Mutating a minibinder against a NIPSNAP domain protein

The starting design was a 63-residue minibinder that laid a sheet of five strands against a NIPSNAP domain-containing protein from the Nitrospinae/Tectomicrobia group. All structures and binding outcomes described here were predicted by computer, and none was measured.

Target sequence, possibly one domain of the full protein: MRTHGMGLFAEMMDFDPPNDEAARARFDKDYFRKRLAVPGICGAASYEAIKGTPRFLHLYEADDVHAFYSEAFKEAVAPSEDEDEGIEKAKTAGVRLVCAQIYPALPINTPACPTVDLAGLAPVVQFGRIFVPPEKRADFNGWYAQERAPLVEKVPGIRRIRRYAPVEGDEVMVVLYEMEDESVTQTAEWKEMMSTDWTARVKGYYRQAEGSPGVYRRCGIAY

Starting binder sequence: MFIEIYFKKDGLDFTAILINNINGDLLLYIIYNKDGYRISKLYRYDPKKKKFVLKHKIKIKLK

This is the structural model for those sequences.
Amino acid sequence: MRTHGMGLFAEMMDFDPPNDEAARARFDKDYFRKRLAVPGICGAASYEAIKGTPRFLHLYEADDVHAFYSEAFKEAVAPSEDEDEGIEKAKTAGVRLVCAQIYPALPINTPACPTVDLAGLAPVVQFGRIFVPPEKRADFNGWYAQERAPLVEKVPGIRRIRRYAPVEGDEVMVVLYEMEDESVTQTAEWKEMMSTDWTARVKGYYRQAEGSPGVYRRCGIAY
Amino acid sequence: MFIEIYFKKDGLDFTAILINNINGDLLLYIIYNKDGYRISKLYRYDPKKKKFVLKHKIKIKLK
């Protein structure tokens, strides 16, 4: 089954206790079924934070962002049961980002390395939401394409890196690092790529959104 | 293909994104802030009409 799409919908949230446990318990069953049935939706996964905030992250992949504005998707995400409505009303710290993929620039499902499995959203992700001044966006995009992404793709345990620009939500640049497990961000290879001169220049002008970057572990399987 | 352009027009700051999806459709997204709202216009190229057709307009109040 092909799982690569050019659209990403990211929904992030917290819940006040005890609703946080009820929300977590339901995210691993039928929660995604109606959403995945929507034409143009090609993948989904739910995540819980190991590091950063908000605590929960839901990712949906689509052929492109238009799928997320269809009537079918609107109906699929609407609360339809009393229990769902109660949990939805208890939600705090909501973040909603509807994003177009900007890296890789081609809609390719071909692995960059023969040993990399690109099916489905990874067991662990780092999800970055970064404010970049408009006049610096060309440098930021060039840095990612020419230096950061190639270096990240060589780090053991990285499955892929994808970058996005939101068409809805905060004016952030989005980066999604898909990895085998959270230990990848603790490796020497990861830390070495973070220390280049170009990286230092870029960090001089960007700012992380509150709670970003987050590191998230998938709840159950990818759909 | 991917092109992202930041430009100014009529006193407004725009972002334009031009990309293809996996099916080869050509998509244009125009995003700007006006009068306390963030506005996103999502276009798809219609090869029969030889133009980008507006498919969705999103208008969200800024905080």

In the middle of the sheet, binder Y29, I31 and L42 covered a largely hydrophobic patch formed by target V65, Y69, A100 and V167. Acidic groups flanked it: target D64 engaged binder N21 and R44, while target E171 engaged binder N33 and R38. The binder's N-terminus lay against target I102 and A105. Each new design was made from, and compared with, the best one so far, called the incumbent.

The first design carried M1Y, and predicted affinity was essentially unchanged. Binder M1, in the terminal loop, had shared a backbone hydrogen bond with target A105, whereas the tyrosine only grazed target A105 and L106. Binder R38 gained a hydrogen bond to the backbone of target P166, which may have offset the loss. The starting design remained the incumbent.

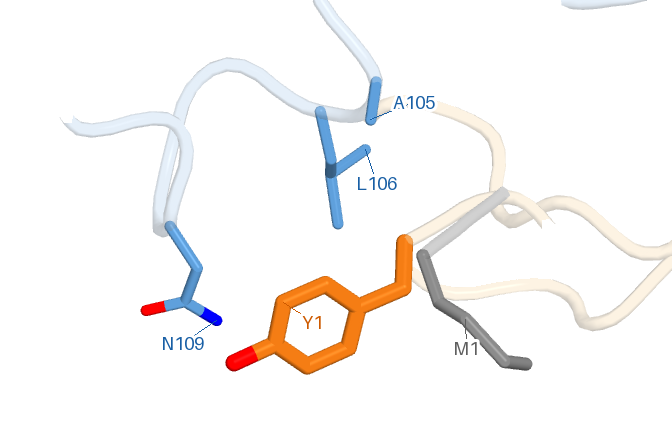
M1Y beside target A105, L106 and N109, with the old side chain in gray, the new one in orange and target residues in blue. Throughout, dashed lines are the polar contacts of just the one model drawn; the text follows the consensus of the predictions, so the two can differ.

With L42Q, in the fourth strand, computed binding went down. The leucine had rested on target Y69 and V167, and with glutamine there the binder could not be placed reliably. A polar amide was probably a poor match for that hydrophobic surface, and the leucine stayed.

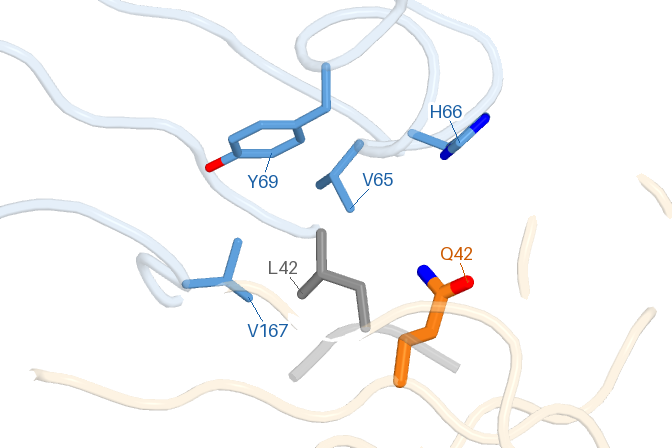
L42Q with target V65, H66, Y69 and V167.

Next came L62R, in the C-terminal loop, and predicted affinity increased greatly. The leucine had made no lasting contact with the target, but arginine formed a salt bridge with target E171. A long, positively charged side chain appeared to turn an idle position into a useful one, even though binder M1 lost its backbone bond to target A105. This design became the incumbent.

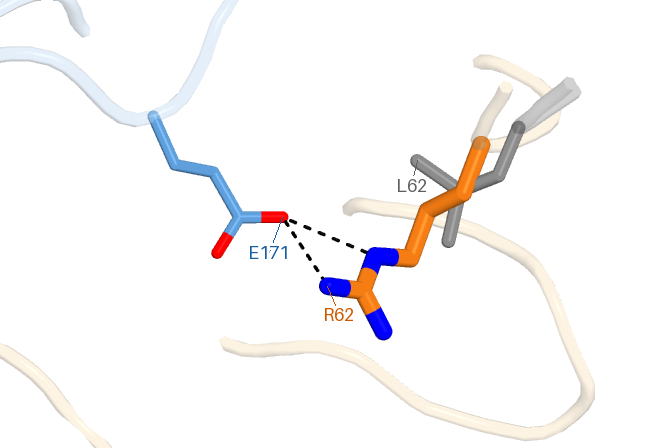
L62R with target E171.

M1F, F2Y and N20Q were introduced together, and computed binding went down. In the incumbent, binder M1 had a backbone hydrogen bond with target L106 and leaned on target I108; the phenylalanine merely brushed target A105, L106 and P107. Binder position 2 stayed against target I102, and position 20 remained only loosely in contact. The looser terminus was a possible cause, but the three effects could not be separated. None of the mutations was kept from this design.

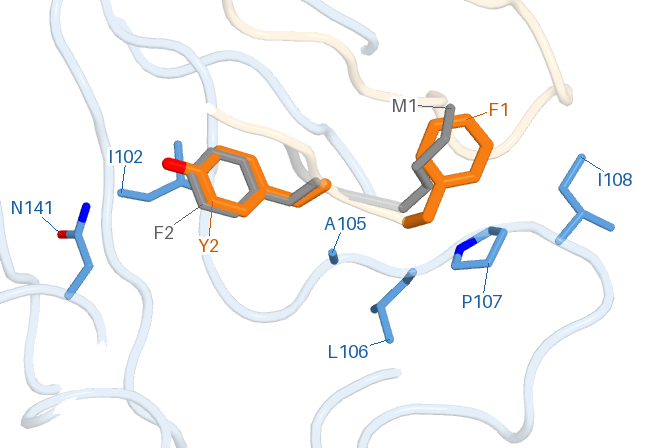
M1F and F2Y with target I102, A105, L106, P107, I108 and N141.

When the third strand received N33Y, predicted affinity decreased. The asparagine by now only skimmed target E171, while tyrosine lay against it and made a hydrogen bond. However, binder R38 lost its salt bridge to that glutamate and bonded to the backbone of target P166 and G169. The added contacts may have been worth less than the charge pair they replaced, and the mutation was dropped.

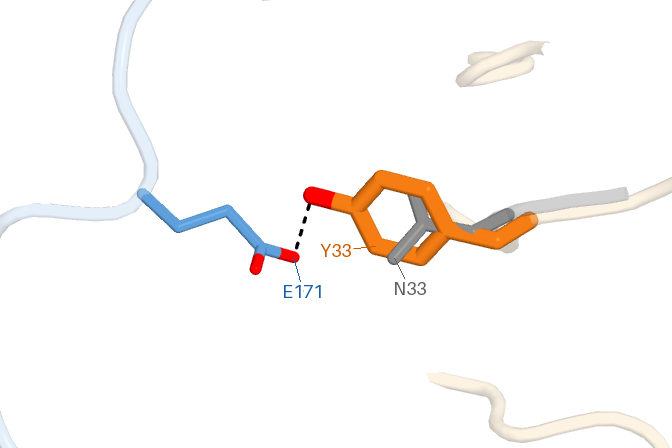
N33Y with target E171.

The following design placed N20L in the second strand, and computed binding went down. Asparagine had lightly touched target M6, L106 and P107, whereas leucine settled onto L106. Binder I22 also gained packing against target P107, as did binder Y29 against target H66. These contacts did not explain the decline. The incumbent stood.

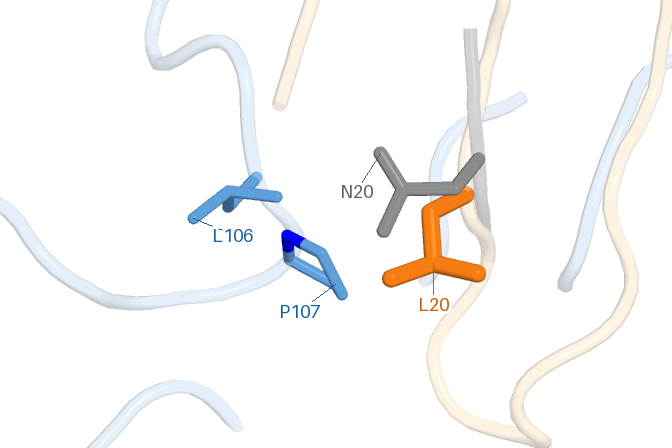
N20L with target L106 and P107.

F2M, Y6M and I19T came as a set in the first two strands, and predicted affinity increased. Binder M2 kept the phenylalanine's contact with target I102 and added both packing and a backbone hydrogen bond at target A105. Binder position 6 shifted from target P134 to R137, binder T19 had less contact with target M6 than the isoleucine had, and binder N21 came to rest on target D63. Flexible methionines may have fitted this edge better than rigid rings, although no mutation could be credited alone. All three were carried forward.

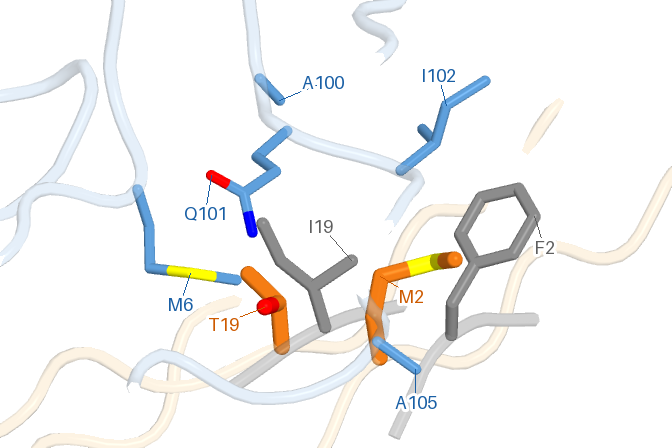
F2M and I19T with target M6, A100, Q101, I102 and A105.

With N21E, R44Q and H56M combined, computed binding went down sharply. Previously, binder N21 had hydrogen-bonded to target D64, binder R44 had formed a salt bridge with it, and binder H56 had lain against target H66 and Y69. The new design had no dependable binding arrangement. Removing a positive charge and adding a negative one beside an aspartate plausibly caused repulsion, though losing the histidine could also have mattered. The set was discarded.

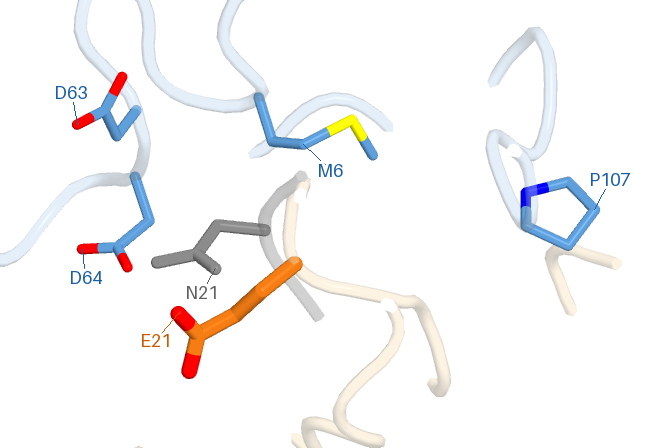
N21E with target M6, D63, D64 and P107.

Another design joined N33T, L42P and I58Q, and predicted affinity decreased greatly. Binder L42 had spanned target V65, H66, Y69 and V167, but proline reached only Y69. In the fifth strand, binder Q58 kept the isoleucine's contact with target Y69 but not with E168, while binder T33 gained a hydrogen bond to target E171. Contacts from binder M2, N21 and H56 were lost too. Proline lacks the backbone hydrogen used in strand pairing, which made it a likely but unproven culprit. The incumbent was retained.

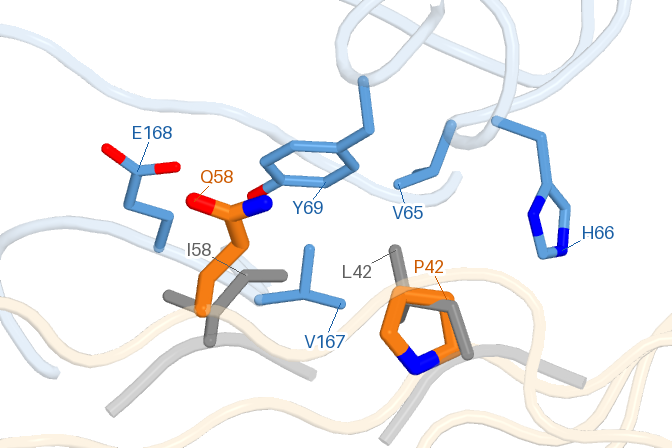
L42P and I58Q with target V65, H66, Y69, V167 and E168.

For N20Q, I31F and N33Y together, computed binding went down. Binder positions 20 and 31 kept their respective partners, target P107 and V167. Binder Y33 again hydrogen-bonded to target E171, and binder R38 to the backbone of target P166. Meanwhile, binder Y29 came off target V167 and binder N21 off target D63. The larger ring at position 31 may have crowded neighbouring Y29, but N33Y had already been unfavorable alone. These mutations were left behind.

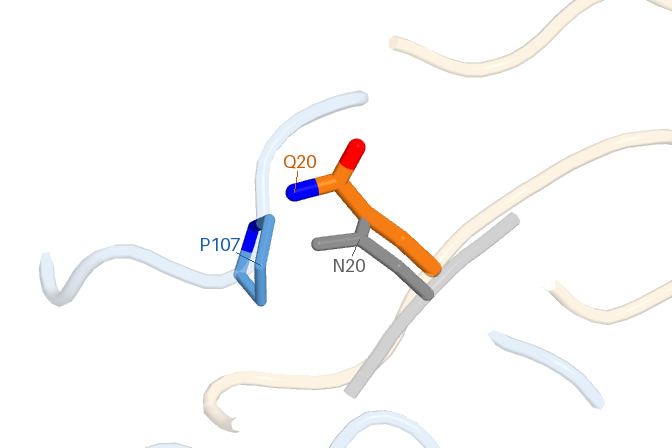
N20Q with target P107.

M6G, Y29R and R38V followed, and predicted affinity decreased steeply. They removed the methionine resting on target R137, the ring covering target V65, A100 and V167, and an arginine paired with target E171. No trustworthy placement of the binder emerged. Burying a charge in the hydrophobic patch, losing a salt bridge and loosening a strand with glycine could each have contributed. The incumbent did not change.

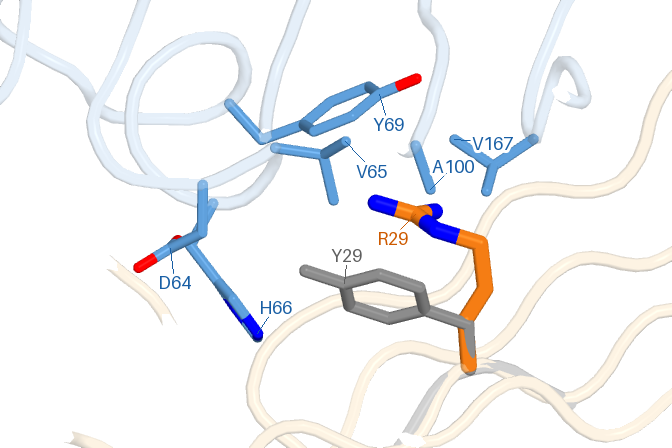
Y29R, with the variant laid onto the earlier design's pose, beside target D64, V65, H66, Y69, A100 and V167.

M1F was then tried alone, and computed binding went up. The methionine in this incumbent had a backbone hydrogen bond with target A105; phenylalanine bonded to the backbone of target L106 instead and nestled against target I108. Binder N20 gained a hydrogen bond to the backbone of target P107, while binder M2 let go of target A105 and binder N21 of target D63. The ring seemed to seat the terminus better along this target loop. The same mutation had earlier been part of an unsuccessful set, a reminder that companions and background can mask a useful change. This design became the incumbent.

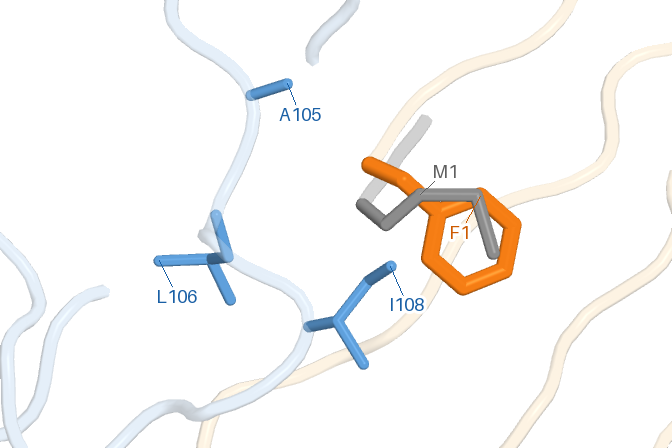
M1F with target A105, L106 and I108.

Toward the other end of the chain, H56S, I60G and R62D were combined, and predicted affinity decreased. Serine kept the histidine's contact with target Y69 but lost target H66, as did binder L42. Glycine gave up the isoleucine's faint contact with target E168. Aspartate replaced the salt bridge to target E171 with a nearby like charge, a probable penalty given the earlier effect of arginine there. Binder R38 gained a bond to the backbone of target P166, but the set was not adopted.

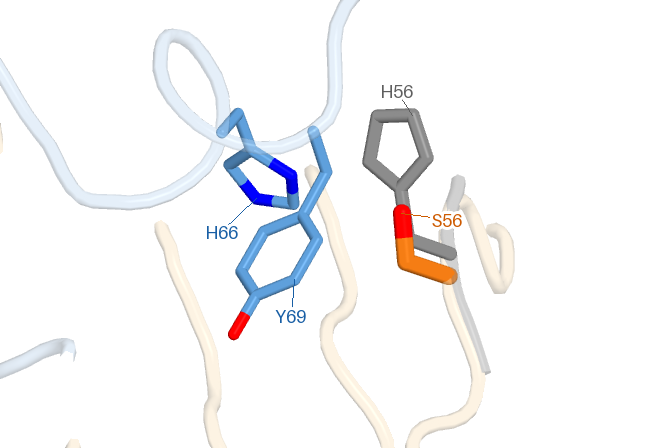
H56S with target H66 and Y69.

With N21Y, in the second strand, computed binding went down by a wide margin. Asparagine's hydrogen bond to target D64 gave way to one with the backbone of target H4, and the ring pressed against target H4, G5, M6 and D63. At the same time, binder F1 and N20 lost their holds on target L106, P107 and I108. Accommodating the bulky ring apparently cost more valuable contacts than it made, and the asparagine stayed.

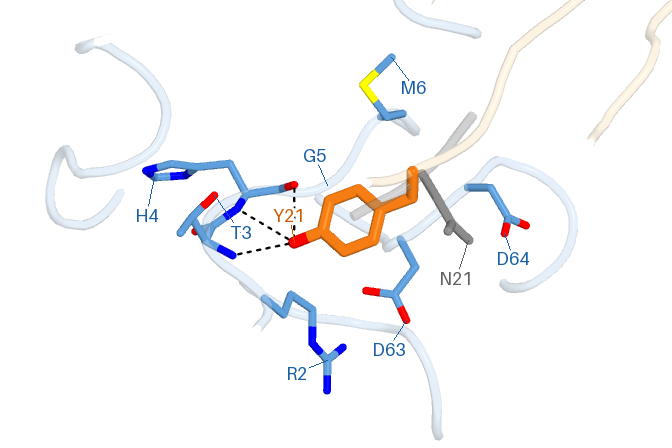
N21Y with target R2, T3, H4, G5, M6, D63 and D64.

Y43Q, in the fourth strand, left predicted affinity about level. Both side chains only grazed target H66, suggesting that this position contributed little to the interface. The incumbent was kept.

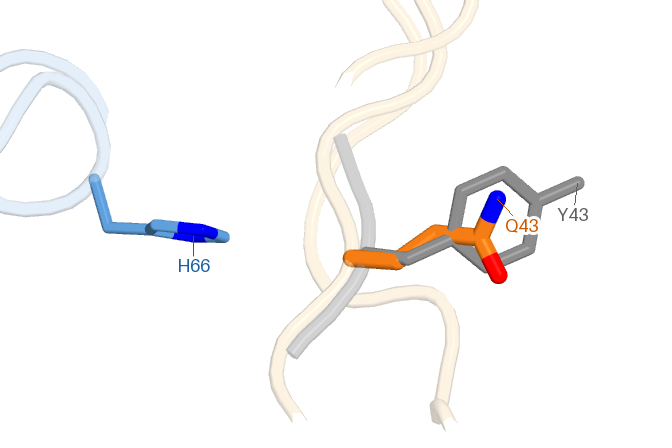
Y43Q with target H66.

The best design overall carried M1F, F2M, Y6M, I19T and L62R. Its computed binding was far above that of the starting design, and its interface was modelled with confidence.

Final binder sequence: FMIEIMFKKDGLDFTAILTNNINGDLLLYIIYNKDGYRISKLYRYDPKKKKFVLKHKIKIKRK

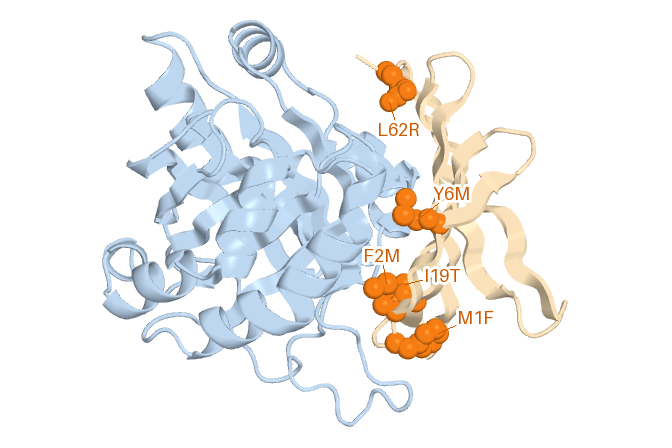
The whole final complex, with the target in pale blue, the binder in pale orange and side chains that differ from the start as orange spheres.

Taken together, the predictions favored a hydrophobic centre on an intact sheet. Binder Y29, I31 and L42 covered target V65, Y69, A100 and V167, with binder H56 and I58 extending the packing around target Y69. The evidence was most direct for leucine at position 42, since the others changed only in groups. Around that centre, the predictions favored positive charges and compact hydrogen-bond donors facing the target's acids: binder R38, R62 and N33 at target E171, and binder R44 and N21 at target D64. Near the N-terminus they favored binder F1 against target I108, in a background with methionines at positions 2 and 6, and binder N20 beside the backbone of target P107.

The changes to avoid, as modelled, were polar residues or proline in the hydrophobic centre, negative charges facing target D64 or E171, and larger replacements for the asparagines at binder positions 20, 21 and 33. Those larger side chains often made new contacts while predicted affinity decreased, so each mutation had to be judged across the whole interface.